The target is a bacterial PIN domain-containing protein.

Target sequence: MGQIVALLDACVLYSAPLRDLFVQLAVDGVYQAKWTNQIHDEWIDSILKVRSDINRESLEYVRDLMNRHVADSMVEDYQSLIQNLILPDPKDRHILAAAIQVNARIITFNLVDFPTKILDCSNSLFHQ

Starting binder: DEEFEFSLDPLIKFSKKSSEEEKEELKKLFEFLVNGEDKKDEEAQKALEELKKMSEKIYKKAQ

Co-folded model of the target and the binder:
């Protein structure tokens, strides 16, 4: 039985407790975590919009620790897939493209953004 | 090797503050979440919300 590969959406990484849990599970070898630089930018930007007491360098330090300690976490070379994808919100296409690239399940609170009907047309890698 | 733990205090705080029983329950819930080919989206959403709640509870114990 192979290890589960899961792409973590920014809304999951936004919560420090949940982020720490998913990172710890990946470090422990329970699953293979995947993310992208754009996903990192999105959760960091979202936190900075509401927390004026936090500086960006602190969040970038966390990103760097995540990338360093979770082997093979960064998804590359998915951008060419984006133009072929149709989603209710085009801004979410990068998530689906990255998941397709590495055959990952998508972990997200925003299931409505990834309708099964559209996923059937694009390649059905999305499930939670 | 101990440098890893020191350097990652924010990221490993969870491991230091959770019991083995809590870790096993979280692992089971996570495995249910990701083994989702035959589960409904609503079940997956509830599992993710429960993971969030449990993680928040453990995090507060660290304060």

All structures and effects described here are model predictions, and none has been tested in an experiment.

## Round 1

What do L48S and E49L, in the binder's third helix, do to the starting design, our first reference?

Prediction: Binding is expected to go down. L48 packs against target F22, I107, T108 and F109, whereas the small, polar serine only grazes F109. L49 loses the glutamate's contact with F109, and the binder shifts. Leaving this hydrophobic patch uncovered is the likely cost.

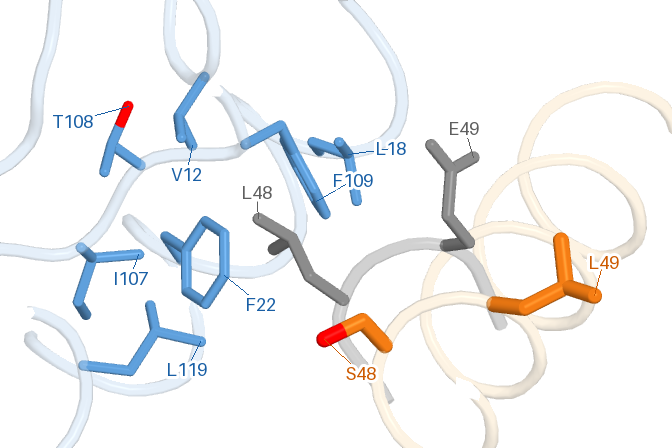
L48S and E49L near target F22, I107 and F109, with old side chains gray, new ones orange and target residues blue. Only one of the repeated predictions is pictured each time, with dashes for its possible hydrogen bonds; the discussion ignores those that don't recur across predictions.

## Round 2

How do the loop changes L8M and E37Y affect the binder?

Prediction: Computed binding holds about level, and the reference stays. Position 8 trades a faint contact with target L65 for one with Y61. Y37 reaches further than the glutamate, packing against target I106 and L111 and hydrogen-bonding to the I106 backbone, without an evident payoff.

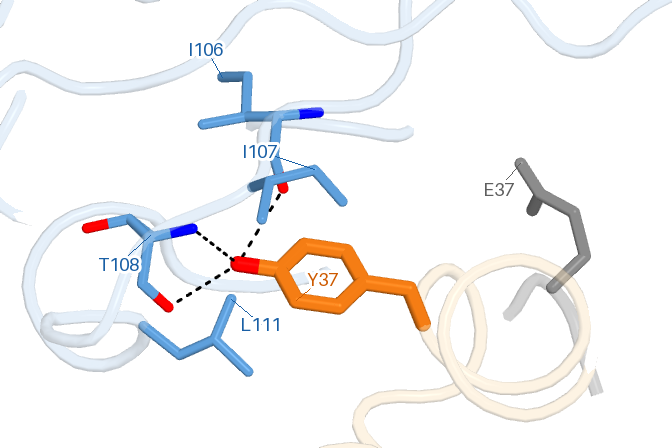
E37Y by target I106 and L111, with the old binder overlaid on the new pose.

## Round 3

What follows from L33G in helix 2 together with L48Q?

Prediction: The variant badly underperforms in silico, with no reliable binding pose. In the reference, both leucines cover target I107. Glycine removes a side chain and tends to loosen helices, while glutamine brings a polar amide to a greasy surface. Either could be responsible.

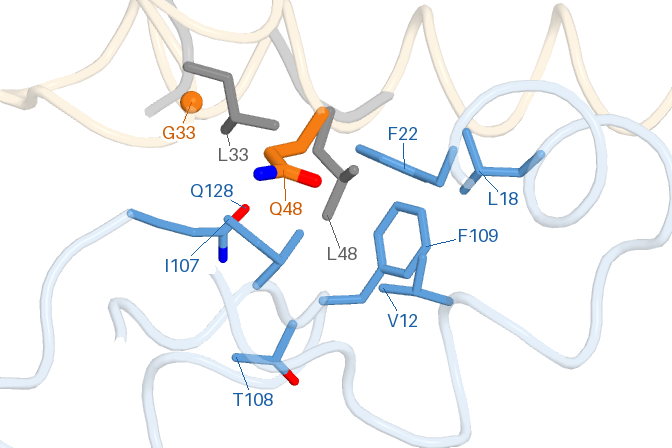
L33G and L48Q overlaid on the earlier pose, near target F22, I107 and F109.

## Round 4

Suppose helix 3 takes two aromatic rings, L48F and K52Y. What happens?

Prediction: Predicted affinity decreases sharply. F48 meets target L18 and F109 but gives up F22, I107 and T108, while Y52 keeps only L18 of the lysine's L18 and F109 contacts. The binder shifts, and its Q45 loses a hydrogen bond to the target F109 backbone. The rings may be too bulky here.

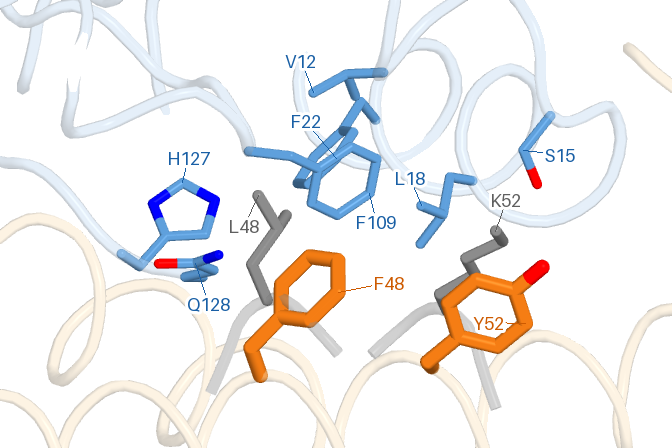
L48F and K52Y beside target L18, F22 and F109.

## Round 5

How does the binder respond to L48I, paired with the loop change I12Q?

Prediction: The predicted effect is negative. Neither residue at position 12 makes lasting contact, and I48 retains only target F109. Isoleucine matches leucine in size but branches nearer the backbone, which suggests that shape matters here as well as hydrophobicity.

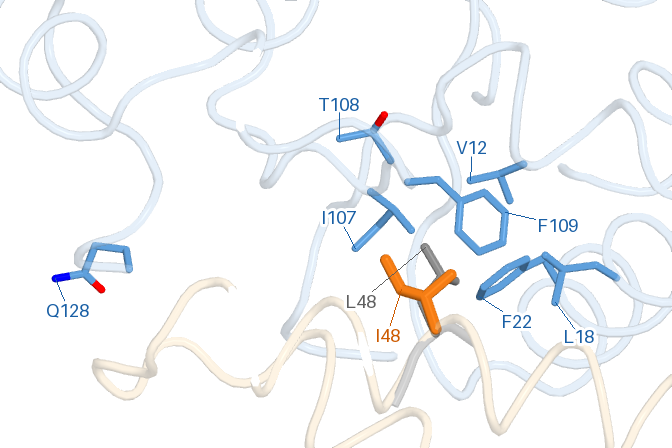
L48I near target F22, I107 and F109.

## Round 6

What comes of two smaller side chains, L8T in the loop and L26A in helix 2?

Prediction: Computed binding goes up, and this design becomes the reference. T8 only brushes target Y61 and L65, and A26 touches target L21 as the leucine did. Elsewhere, binder F30 gains target I107 and binder L51 gains target F22. Trimming may let the helices settle closer, though neither change is tested alone.

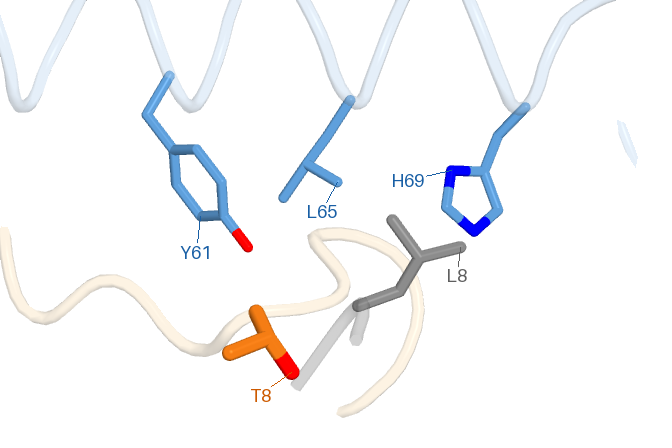
L8T near target Y61, L65 and H69.

## Round 7

Next come E5N and S7P in the N-terminal loop, with F14I in helix 1. How do they fare?

Prediction: The trio is predicted to boost binding and is carried forward. Positions 5 and 7 had no stable contacts; now N5 grazes target R51, and P7 packs against target I54 with a backbone hydrogen bond to R19. I14 keeps the phenylalanine's contacts with target L21 and Q24, adding packing and a backbone hydrogen bond with D20. Proline may stiffen the loop helpfully, but the credit cannot be divided.

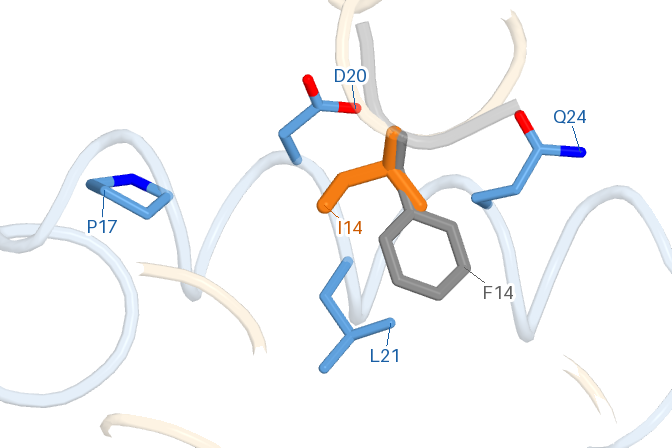
F14I beside target D20, L21 and Q24.

## Round 8

What is the effect of K39T, in a loop, and A44K, in helix 3?

Prediction: Predicted affinity is essentially unchanged, so the reference stands. Position 39 stays clear of the target, and K44 loses only the alanine's marginal contacts with target L111 and Q128. Both appear peripheral.

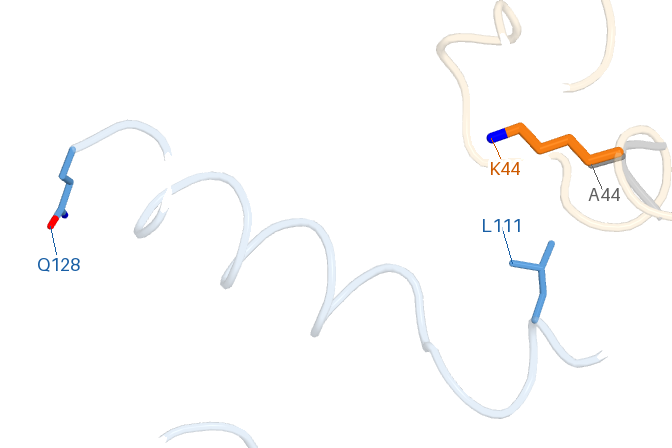
A44K near target L111 and Q128.

## Round 9

What if two phenylalanines are replaced, through F4D in the loop and F30L in helix 2?

Prediction: Computed binding goes down steeply. F4 packs against target P17 and makes a backbone hydrogen bond to R51, while D4 merely skims R51. L30 still meets target F22, L25, V30 and Y31 but misses I107, so it may underfill this hydrophobic pocket. Binder P7 also loses its bond to target R19.

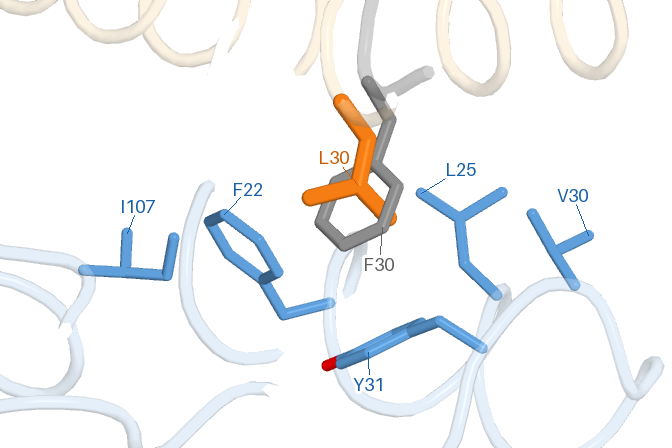
F30L among target F22, L25, V30, Y31 and I107.

## Round 10

Where do N35Y in helix 2 and D41Y in helix 3 lead?

Prediction: The predicted effect is strongly negative. The asparagine only grazed target I4 and R105, whereas Y35 packs against I4 and hydrogen-bonds to the backbone of target I4 and V30. Y41 extends the aspartate's contact with target L111 to T116 and L119. These added contacts leave the decline unexplained.

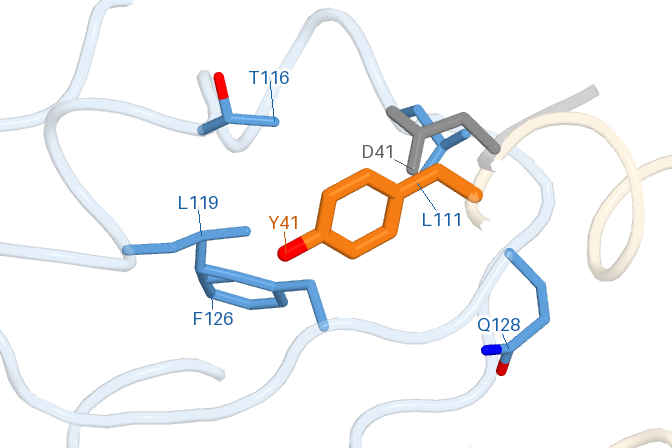
D41Y near target L111, T116 and L119.

## Round 11

How does the design handle L11Q in the loop and L51K in helix 3?

Prediction: Predicted affinity decreases greatly, and no dependable pose emerges. In the reference, L11 lies against target V23, L65 and M66, and L51 against target L21 and F22. Burying an amide or a charge in these nonpolar sites is probably costly.

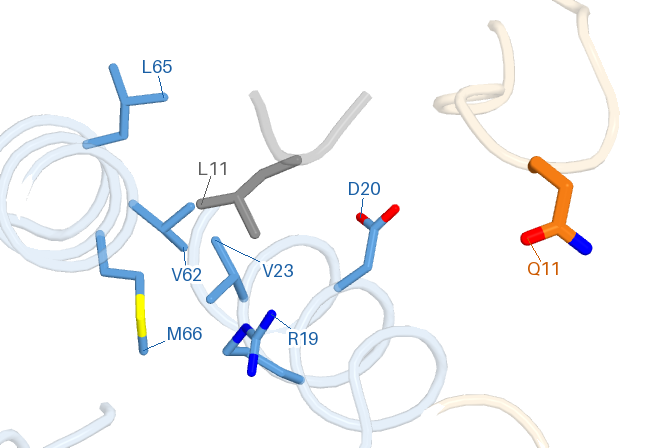
L11Q overlaid on the earlier pose, near target V23, L65 and M66.

## Round 12

What about L11R, combined with E31L in helix 2?

Prediction: This pair is predicted to diminish binding. L31 sits more firmly on target V30 than the glutamate did, but R11 abandons the leucine's site and finds no lasting partner. The binder shifts, and its P7 and T8 lose contacts, suggesting that L11 anchors the loop.

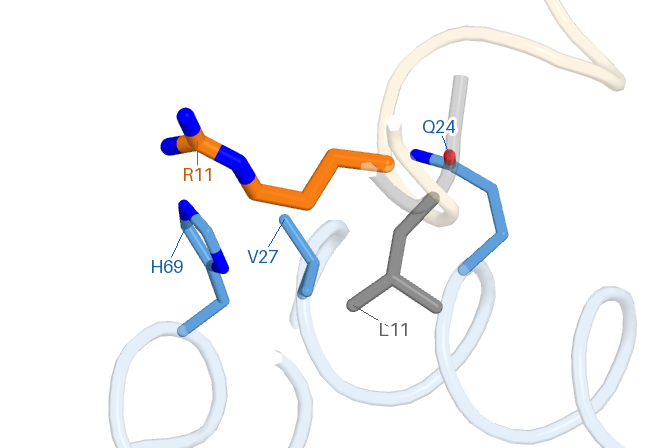
L11R near target Q24, V27 and H69, with the old binder overlaid on the new pose.

## Round 13

What results from the neighboring changes F30I and E31D?

Prediction: The design underperforms by a wide margin in silico. I30 keeps target F22, L25 and Y31 but loses V30 and I107, and D31 loses the glutamate's slight contact with target V30. As in round 9, an aliphatic side chain seems to cover less of the pocket than the ring.

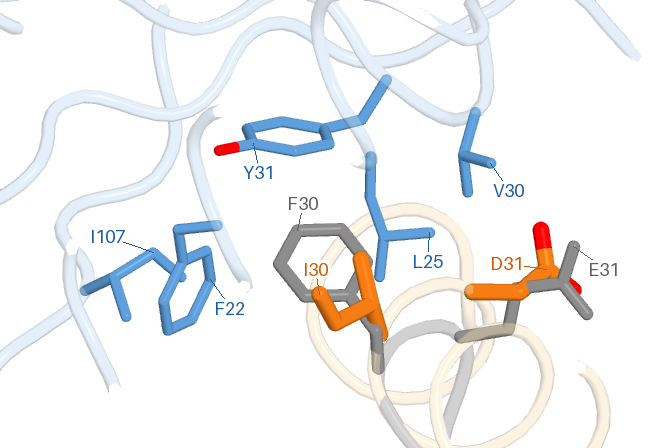
F30I and E31D by target F22, L25, V30, Y31 and I107.

## Round 14

What do I12G, just before helix 1, and S15K, within it, bring?

Prediction: The variant outperforms the reference in silico and replaces it. I12 only brushed target D20, whereas G12 makes a backbone hydrogen bond to it, perhaps thanks to glycine's flexibility. K15 packs against target Q24, which the serine hardly reached, and binder L11 gains target H69. Either change may contribute.

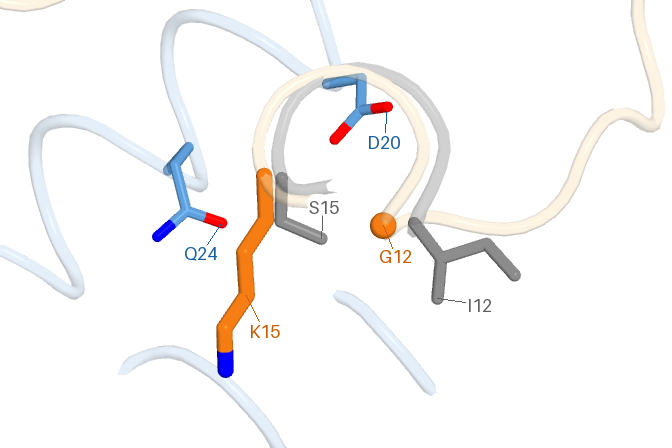
I12G and S15K beside target D20 and Q24.

## Round 15

How do the larger side chains of V34I in helix 2 and A44L in helix 3 perform?

Prediction: Computed binding goes down substantially. I34 keeps the valine's contact with target I4 and its backbone hydrogen bond to R105, but loses I107. L44, like the alanine, just grazes target L111. The binder shifts and its P7 comes loose, so the added bulk may disturb the overall fit.

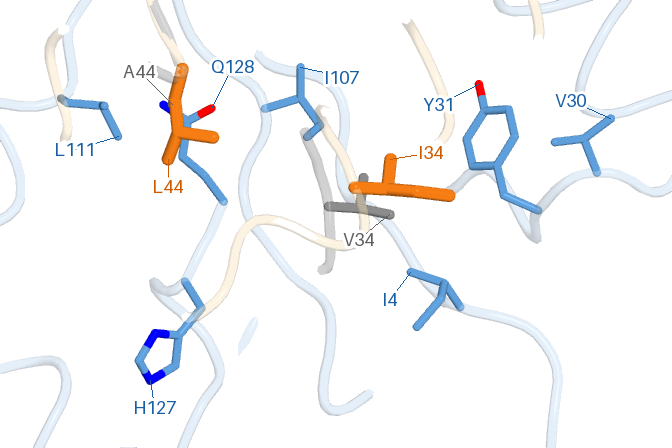
V34I and A44L near target I4, I107 and L111.

## Round 16

Consider F6E in the loop, with E56V and Y59A in helix 3. What is their effect?

Prediction: Predicted affinity decreases. Y59 covers target A16, P17 and D20 and hydrogen-bonds to D20, while alanine only skims P17. V56 preserves the contact with target P17, and E6 loses a faint one with A16. The pose shifts, with the missing tyrosine a plausible cause.

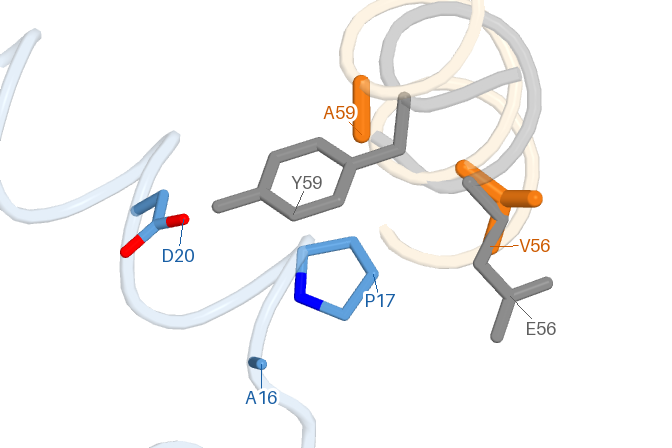
E56V and Y59A by target A16, P17 and D20.

## Round 17

What happens with F30Y, alongside E2Y near the N-terminus?

Prediction: These changes are predicted to diminish binding severely, leaving no trustworthy pose. E2 has no regular partner in the reference, so suspicion falls on position 30. Tyrosine's hydroxyl may find neither room nor a hydrogen bond in that largely nonpolar pocket.

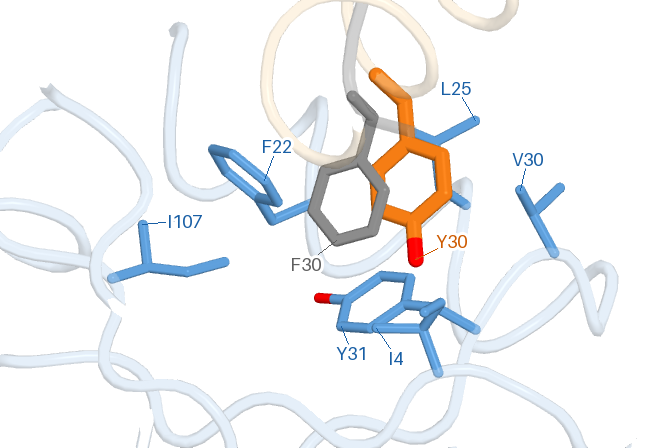
F30Y overlaid on the earlier pose, among target F22, L25, V30, Y31 and I107.

## Round 18

How does the binder fare with L11P and E31N?

Prediction: The predicted effect is markedly negative. N31 brushes target V30 as the glutamate did. P11 keeps target V23, L65 and M66 but loses D20 and H69, and binder K13 and I14 lose their backbone hydrogen bonds to target D20. Proline's rigid ring may distort this stretch.

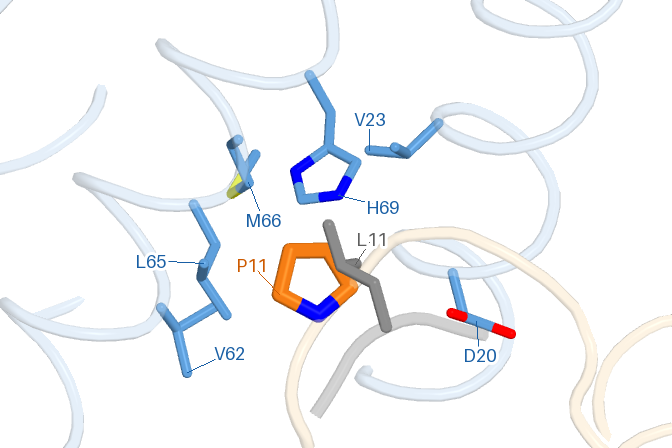
L11P near target D20, V23, L65, M66 and H69.

## Round 19

What do I14N, V34D and the loop change D38Q do together?

Prediction: Computed binding goes down drastically, and the model cannot place the binder with confidence. D38 has no consistent contact to lose, but I14 packs against target D20, L21 and Q24, and V34 against target I4 and I107. Polar replacements probably suit these sites poorly.

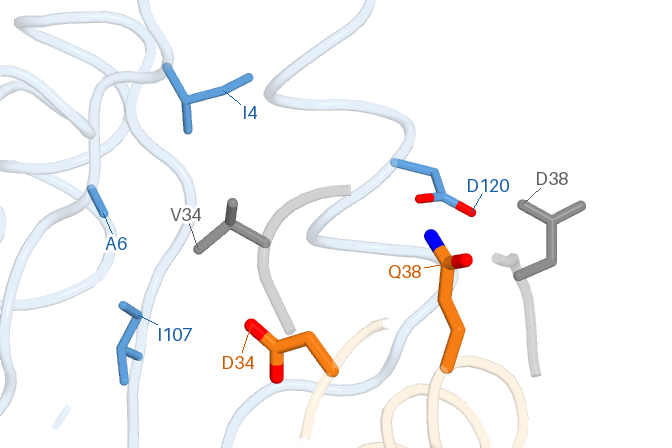
V34D and D38Q overlaid on the earlier pose, near target I4 and I107.

## What the predictions favor

The best design is that of round 14, carrying E5N, S7P, L8T, I12G, F14I, S15K and L26A. It far outperforms the start in silico, with a confidently modelled interface.

Final binder: DEEFNFPTDPLGKIKKKSSEEEKEEAKKLFEFLVNGEDKKDEEAQKALEELKKMSEKIYKKAQ

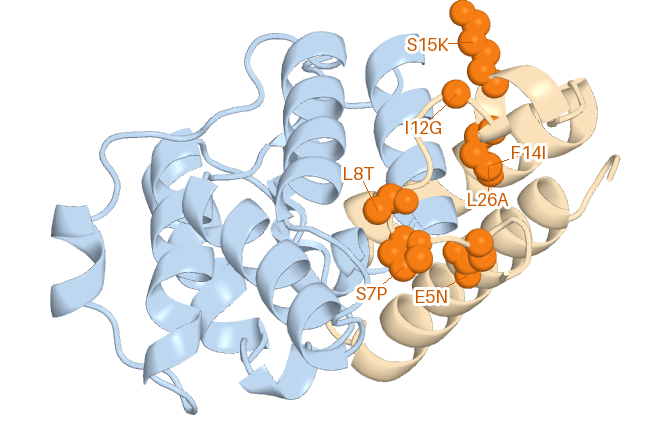
The final complex, with the target pale blue, the binder pale orange and the changed side chains as orange spheres.

Although the changes always came in groups, the predictions favor closely fitted hydrophobic side chains at the core. Binder F30 fills the pocket of target F22, L25, V30, Y31 and I107. Binder L48 spans target F22 and I107 to F109, with binder L33, V34 and L51 covering nearby nonpolar surface. Binder L11 holds the loop against target V23, L65 and M66.

Around target D20, the predictions favor backbone hydrogen bonds from binder G12, K13 and I14, plus the side chain of Y59. The best design also has P7 against target I47 and I54, K15 against target Q24, and small residues at binder positions 8 and 26.

They argue against polar or charged residues at the hydrophobic anchors, proline at binder position 11, and even conservative substitutions at 30, 34 and 48. Large aromatics added at the rim can make new contacts without any gain in predicted affinity.